User: I want to learn what makes a binder better against ribosome-binding factor A from the Parcubacteria group. Target sequence: MKERIQRVNELIRREISQILLKEGDFPPDILVTVTRVETSANLIQAKVWISVLPESKGKQVFKILNRQVYEIQQRINKKLKMRPVPKIIFREDKQIVKASRVEELLEQIEGGSETVSK
The starting design is an 87-residue minibinder. Binder sequence: MEEEEEEEEEGKKAMKKFLRKMVEKVKKIAETKSKEEILREAIKLTKKYLKENDEEFSKFFDVQERQEALADIINYAKELAKKKKNQ

Modelled complex:
Amino acid sequence: MKERIQRVNELIRREISQILLKEGDFPPDILVTVTRVETSANLIQAKVWISVLPESKGKQVFKILNRQVYEIQQRINKKLKMRPVPKIIFREDKQIVKASRVEELLEQIEGGSETVSK
Amino acid sequence: MEEEEEEEEEGKKAMKKFLRKMVEKVKKIAETKSKEEILREAIKLTKKYLKENDEEFSKFFDVQERQEALADIINYAKELAKKKKNQ
Repeated sequence: MKERIQRVNELIRREISQILLKEGDFPPDILVTVTRVETSANLIQAKVWISVLPESKGKQVFKILNRQVYEIQQRINKKLKMRPVPKIIFREDKQIVKASRVEELLEQIEGGSETVSK
Repeated sequence: MEEEEEEEEEGKKAMKKFLRKMVEKVKKIAETKSKEEILREAIKLTKKYLKENDEEFSKFFDVQERQEALADIINYAKELAKKKKNQ
């Protein structure tokens, strides 16, 4: 059961992330991402946690998501081909603002030290 | 073993190229735009670049990894905007 729920979470996360990234009708100055998916054990419900940047645009984004949820649900139903198909519920992921790690990531990659010794 | 290392190195090179290019562009936005515009312009630029390069990026990164990179770049832009002088 836990492995099935993990697979469902990953499938829903991947599909919704692609829908939002490629086909979302969000203004070009707003970034909407899926941070995690939590599907209930009985497979009836899946909470899809959404991060919005800038954070002040959260209400605007959720109005758009809620207007589109039926269409998104239908697309998920067709792609997952499972019974039951979890009902998609969007929730806002309000996390504390992180400091950027871009410069650290560039140093890690340039260092080349992630190679494990043979 | 060598085949896996080659694929990881190609992915690391692709991510490095993306991050360097986006950092340079975000720095230019921060130099030329007002404090209020920096975040908005960085988001627009980053989304446009990802859409234009989505097929190439998907060879090395799943959608989660791509979204995390976008968030990191946008948080960098927020830091630059905070450092810019108030008007």
Where does it sit, and how far can I trust the answers?

Advisor: The binder is three helices. Helix 1 lies along the target helix running from Val102 to Glu110. Helix 2 covers the target loop around Pro27 to Ile30. Helix 3 faces the target helix from Arg13 to Lys22, the strand residues Leu31 and Thr33, and the loop at Ser100. The site mixes greasy patches with charges of both signs. Every verdict here comes from a model's predicted interface score, and the structures are computed too; nothing is measured. Each variant is built on the incumbent, the best design so far, which changes only when a variant beats it.

User: Would you tell me whether the Leu19Phe variant is a gain or a loss for binding?

Advisor: Seemingly a loss, by prediction. In the incumbent, binder Leu19, on helix 1, rests against the target's Leu106. With Phe, the model no longer settles on a confident placement. Phe is just as greasy but larger, so a poor fit is a plausible reason.

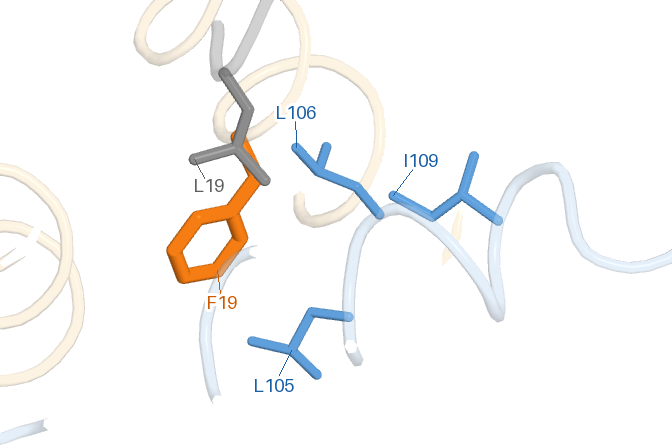
Leu19Phe beside the target's Leu105, Leu106 and Ile109, with the old side chain gray, the new one orange and the target's residues blue. In every panel, a dashed line is a polar contact in that particular model; only those that persist from model to model count as bonds in the text.

User: Give me a call on Arg40His with Gln67Asn: keep, cut, or indifferent?

Advisor: Cut; predicted binding worsens. Binder Arg40, on helix 2, lies against the target's Asp29, and Gln67, on helix 3, against Thr33. Neither new residue gets a reliable pose. His carries less positive charge to offer Asp29, and Asn is shorter than Gln, so either change could be responsible.

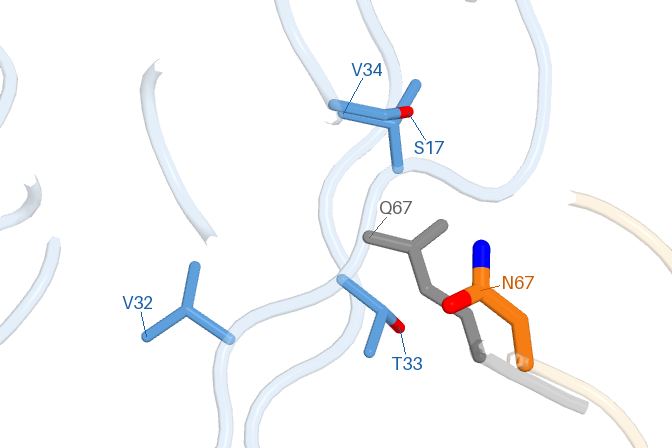
Gln67Asn laid onto the earlier design's pose, near the target's Ser17, Val32, Thr33 and Val34.

User: What's the binding outcome of Glu2Arg, Gln67Asn and Leu70Phe together?

Advisor: A predicted reduction. Binder Glu2, near the start of helix 1, has no steady target contact to lose. Gln67 touches the target's Thr33, and Leu70, also on helix 3, packs against Leu31. The modelled interface becomes uncertain at all three positions. The shorter Asn and the bulkier Phe may both fit less well, but the trial can't separate them.

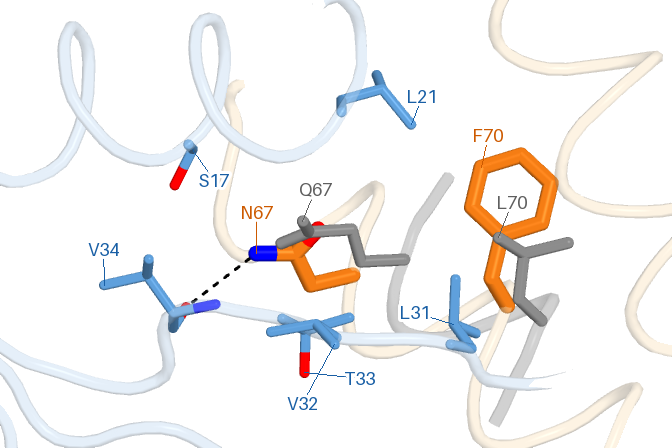
Gln67Asn and Leu70Phe near the target's Ser17, Leu21, Leu31, Val32, Thr33 and Val34.

User: Does Arg20Leu plus Ile43Asp strengthen how the binder holds onto the target?

Advisor: No, binding is predicted to get weaker. Binder Arg20, on helix 1, forms a salt bridge with the target's Glu110, which Leu cannot make. Binder Ile43, on helix 2, packs on Asp29 and Ile30; an Asp there brings negative charge up to the target's own Asp29. The pose is no longer dependable, and the likely culprit is lost or clashing charge, at one position or both.

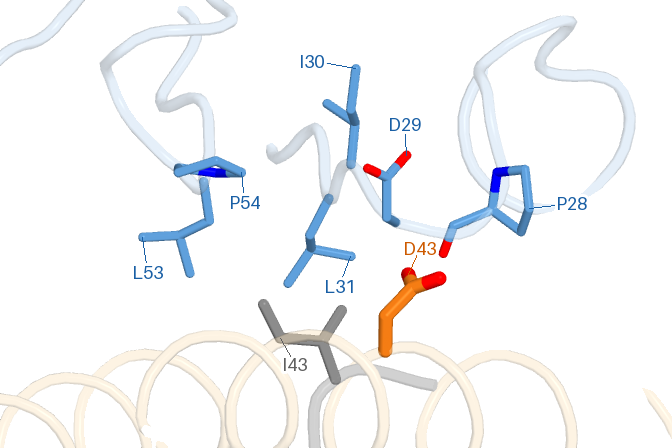
Ile43Asp near the target's Pro28, Asp29, Ile30, Leu31, Leu53 and Pro54.

User: Is the variant with Val23Ala, Ile43Arg and Asp54Glu a gain or a loss?

Advisor: Seemingly a loss, on the model's evidence. Binder Val23, on helix 1, packs on the target's Val102; Ile43 covers Asp29 and Ile30; Asp54, on helix 2, pairs with Lys22. None of the replacements is placed with confidence. Arg43 could in principle attract Asp29, yet the variant still falls short, perhaps because greasy contact is given up at positions 23 and 43. Glu54 keeps its charge, so its part is unclear.

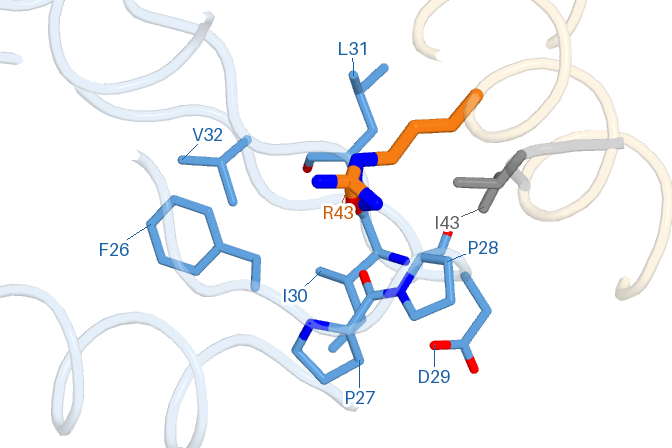
Ile43Arg near the target's Phe26, Pro27, Pro28, Asp29, Ile30, Leu31 and Val32.

User: Lys16Leu, Arg40Ser and Glu65Gln: keep, cut, or indifferent?

Advisor: Indifferent; predicted binding is flat, and the incumbent stays. Binder Lys16, on helix 1, lies over the target's Ile109 and Glu110; Leu16 lies over Leu105 and Ile109 instead. Ser40 only grazes Asp29, which Arg40 had covered. Residue 65, on helix 3, has no steady contact either way, and nearby Gln64 loses its hydrogen bond to Arg13. Greasy contact gained by Leu16 may offset the polar contact lost.

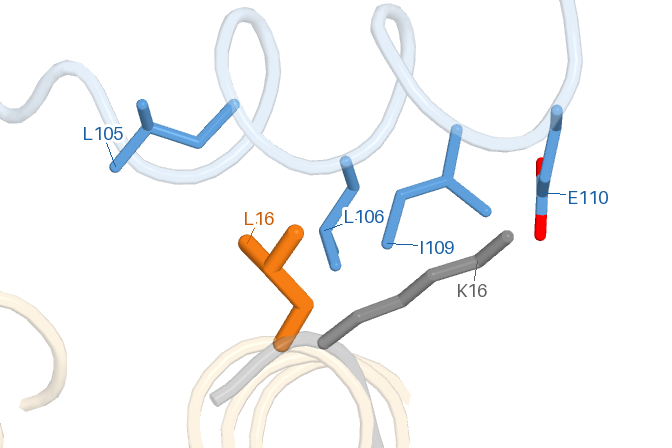
Lys16Leu near the target's Leu105, Leu106, Ile109 and Glu110.

User: What's the outcome of Leu39Met, Leu70Tyr and Lys78Tyr?

Advisor: A reduction, as modelled. Binder Leu39, on helix 2, packs on the target's Pro54, and Leu70 on Leu31. Lys78, late in helix 3, only grazes Leu53, Glu55 and Val97. Afterwards none of the three has a trustworthy position. Tyr70 is bulkier and more polar than Leu, which may suit the spot by Leu31 poorly, though the other two changes could share the blame.

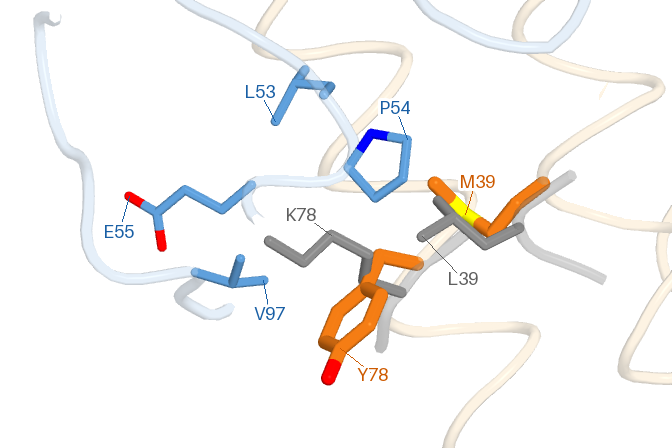
Leu39Met and Lys78Tyr near the target's Leu53, Pro54, Glu55 and Val97.

User: Does Arg20Tyr, on its own, strengthen the hold?

Advisor: No, the prediction is weaker binding. This variant isolates position 20, where binder Arg20 makes a salt bridge with the target's Glu110. Tyr is uncharged at normal pH and cannot replace that pairing, which probably explains the drop. The model also loses confidence in the pose.

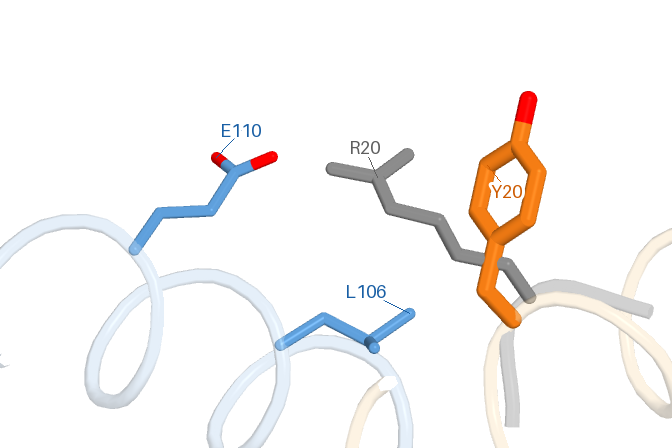
Arg20Tyr near the target's Leu106 and Glu110.

User: Lys51Val, Asn75Asp and Glu79Asp: a gain or a loss?

Advisor: Seemingly a loss, again by prediction. Binder Lys51, on helix 2, has no steady contact. Asn75 and Glu79, on helix 3, both rest on the target's Ser100, and the side chain of Glu79 also hydrogen-bonds to that residue's backbone. No replacement holds a clear pose. Asp79 keeps the charge but is shorter, so it may not reach as well; the three changes can't be told apart.

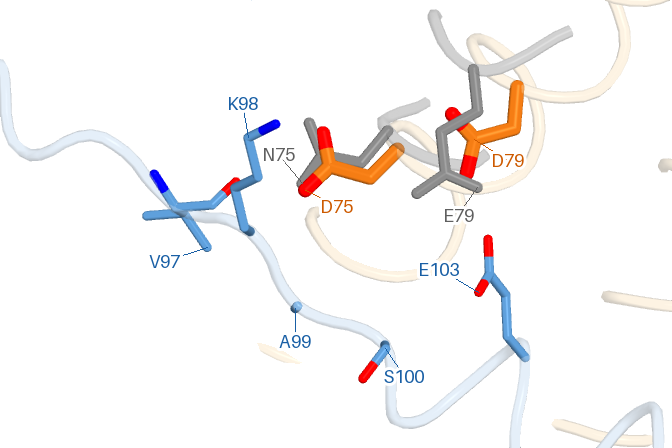
Asn75Asp and Glu79Asp near the target's Val97, Lys98, Ala99, Ser100 and Glu103.

User: Give me a call on Ala71Leu, Asn75Ser and Tyr76Leu.

Advisor: Keep; predicted binding improves, and all three changes enter the incumbent. On helix 3, binder Ala71 only brushes the target's Leu31 and Leu53, while Leu71 packs on Thr33. Ser75 has a lighter touch on Ser100 than Asn75, and Leu76 drops the contacts Tyr76 makes with Ser100 and Glu103. Gln67 gains a side-chain hydrogen bond to the backbone of Val34, though Lys47 loses packing on Leu31 and Gln64 its bond to Arg13. The larger greasy side chain at 71 may help, but no single change can take the credit.

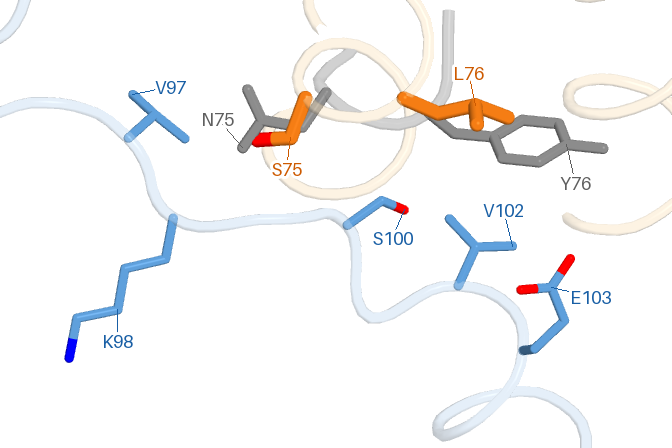
Asn75Ser and Tyr76Leu near the target's Val97, Lys98, Ser100, Val102 and Glu103.

User: What does Lys44Arg with Val63Ile do to binding?

Advisor: It brings a predicted improvement, and both changes join the incumbent. On helix 2, binder Lys44 already packs on the target's Pro28 and Asp29; Arg44 keeps that and adds a salt bridge with Asp29. On helix 3, Val63 touches Ser17, Gln18 and Leu21, and the slightly larger Ile63 reaches Arg14 as well. Better charge pairing and fuller greasy contact both fit the result, in unknown shares.

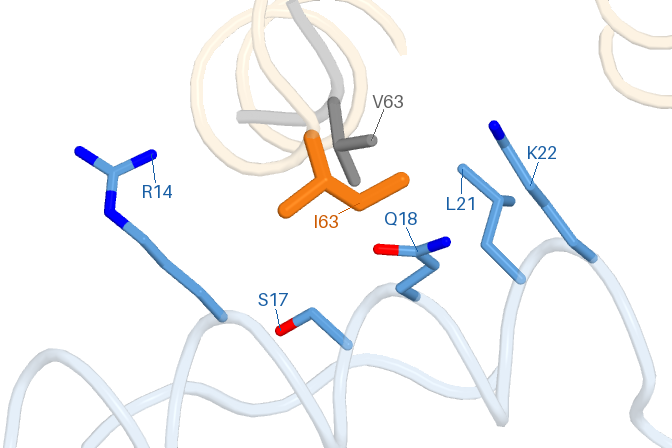
Val63Ile near the target's Arg14, Ser17, Gln18, Leu21 and Lys22.

User: Does Ser75Pro strengthen how the binder holds on?

Advisor: No, binding is expected to weaken. Binder Ser75 rests on the target's Ser100, and Pro75 has no steady contact. Losses also appear far away: Leu39 leaves Pro54, Asp54 loses its salt bridge with Lys22, and Ile63 leaves Arg14. A new salt bridge from Glu68 to Arg13 doesn't compensate. Proline fits badly within a helix, so a disturbed helix 3 is a reasonable inference.

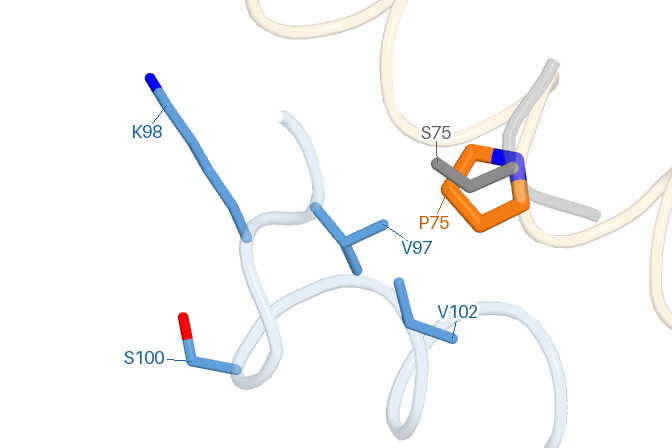
Ser75Pro near the target's Val97, Lys98, Ser100 and Val102.

User: And Ile63Lys: a gain or a loss?

Advisor: Seemingly a loss, and a large one in the predictions. Binder Ile63 packs on the target's Arg14, Ser17, Gln18 and Leu21. Lys63 swaps a greasy side chain for a positive charge in a neighborhood that already holds the target's Arg14 and Lys22, so repulsion is a likely cause. The pose becomes unreliable.

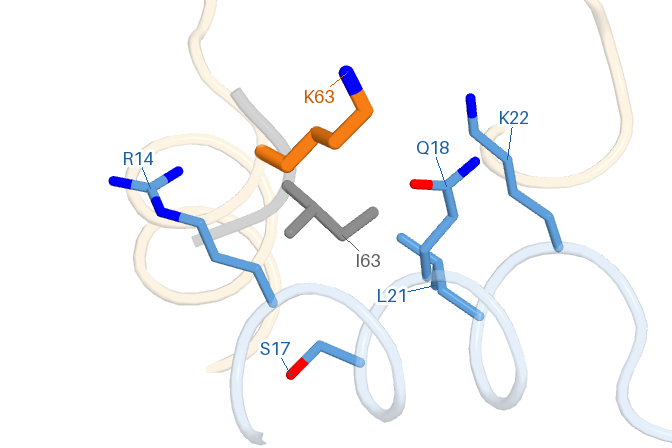
Ile63Lys laid onto the earlier design's pose, near the target's Arg14, Ser17, Gln18, Leu21 and Lys22.

User: Asp72Ser: keep, cut, or indifferent?

Advisor: Keep; predicted binding improves, and Ser72 is carried forward. Binder Asp72, on helix 3, bonds to the target's Ser100 through its own backbone. Ser72 uses its side chain instead, bonding to the backbone of Ser100, and also packs on Val102. Helix 1 gains contact too: Lys12 and Met15 on Ile109, Lys16 on Leu106. Gln67 and Glu79 each lose a hydrogen bond. A small, uncharged side chain seems to suit this spot beside Val102.

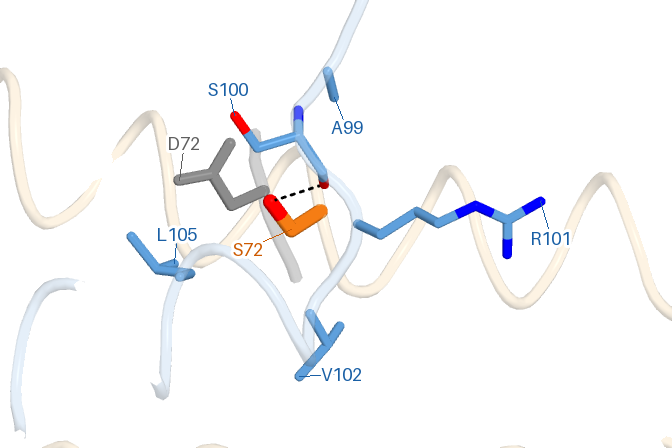
Asp72Ser near the target's Ala99, Ser100, Arg101, Val102 and Leu105.

User: What's the outcome of Arg40Ser, Gln64Asp and Arg66Leu?

Advisor: An improvement, the model predicts, and all three changes are carried forward. Binder Gln64, on helix 3, hydrogen-bonds to the target's Arg13; Asp64 forms salt bridges with both Arg13 and Arg14. Arg66 sits near Lys22, a like charge, while Leu66 just reaches Leu21. Ser40 again keeps only a light touch on Asp29, and Leu70 shifts from Leu31 to Leu21. Better charge matching is the likeliest reason, though the changes aren't tested apart.

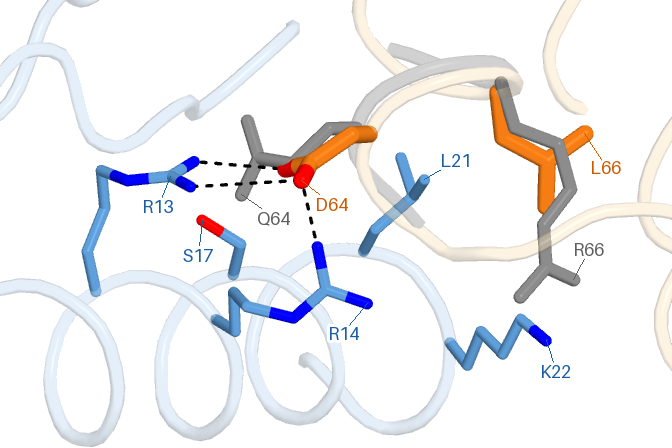
Gln64Asp and Arg66Leu near the target's Arg13, Arg14, Ser17, Leu21 and Lys22.

User: Does Lys16Leu, now alone, strengthen the hold?

Advisor: No, predicted binding gets much weaker. Binder Lys16 now packs on the target's Leu106, Ile109 and Glu110; Leu16 only skims the first two. Leu19 and Val23 lose Val102, and Ser58 loses its bond to Lys22, outweighing new contacts from Lys47 to Leu31 and Glu68 to Arg101. Giving up a positive charge near Glu110 may hurt, but the same change was harmless in the earlier trio, so the contacts don't fully explain the size of this drop.

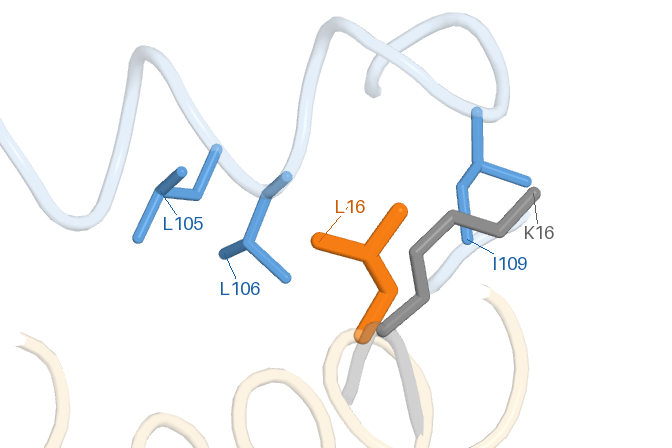
Lys16Leu, with the old binder laid onto the new pose, near the target's Leu105, Leu106 and Ile109.

User: Leu19Phe, Arg20Tyr and Ala69Asp: a gain or a loss?

Advisor: Seemingly a loss, in the model's estimate. Phe19 keeps the target's Leu105 but gives up Val102 and Leu106. Tyr20 loses both the packing on Leu106 and the salt bridge with Glu110. On helix 3, Asp69 does gain a salt bridge with Arg101, where Ala69 barely made contact, but Lys12, Met15 and Lys16 lose packing. One new charge pair probably can't repay what helix 1 gives up.

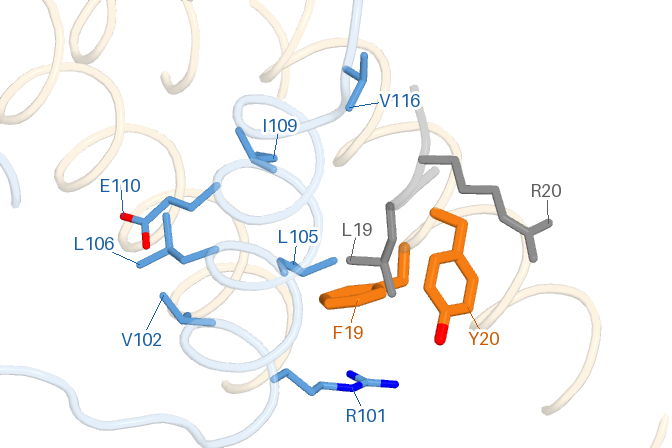
Leu19Phe and Arg20Tyr near the target's Arg101, Val102, Leu105, Leu106, Ile109, Glu110 and Val116.

User: Which design ends up on top?

Advisor: The incumbent from the Arg40Ser, Gln64Asp and Arg66Leu variant. It also carries Lys44Arg, Val63Ile, Ala71Leu, Asp72Ser, Asn75Ser and Tyr76Leu, and is predicted to bind far better than the start. Final sequence: MEEEEEEEEEGKKAMKKFLRKMVEKVKKIAETKSKEEILSEAIRLTKKYLKENDEEFSKFFDIDELQEALLSIISLAKELAKKKKNQ

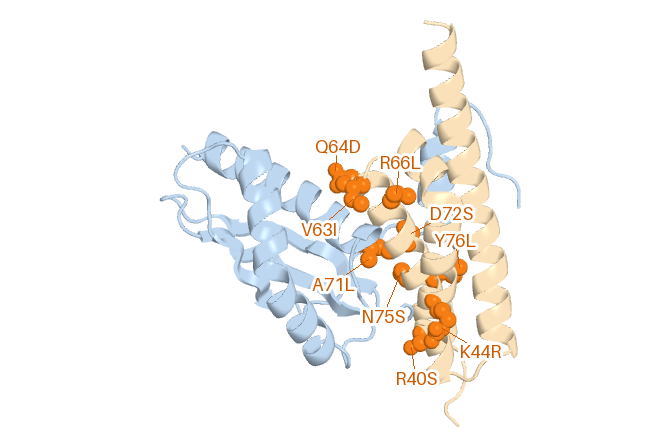
The whole final complex, target pale blue and binder pale orange, with the side chains that differ from the start as orange spheres.

User: So what does this target want from a binder?

Advisor: The predictions favor a greasy helix 1 with well-placed positive charge. Leu19 and Val23 cover the target's Val102 to Leu106, Arg20 pairs with Glu110, and Lys16 is best left alone in the final context. Avoid Phe at 19 and Tyr at 20.

On helix 2, they favor greasy Ile43 over a charged residue, and probably Arg44 to pair with Asp29. Position 40 seems to tolerate Ser.

On helix 3, position 63 needs a greasy side chain, with Ile probably a little better than Val and Lys strongly disfavored. Asp64 likely helps by facing Arg13 and Arg14. Small, polar Ser72 suits Ser100 and Val102, and proline at 75 is best avoided. Keeping Gln67 and Leu70 looks prudent, since the replacements tried there came only in losing combinations. Leu71 arrived in a winning group, so its own share stays open.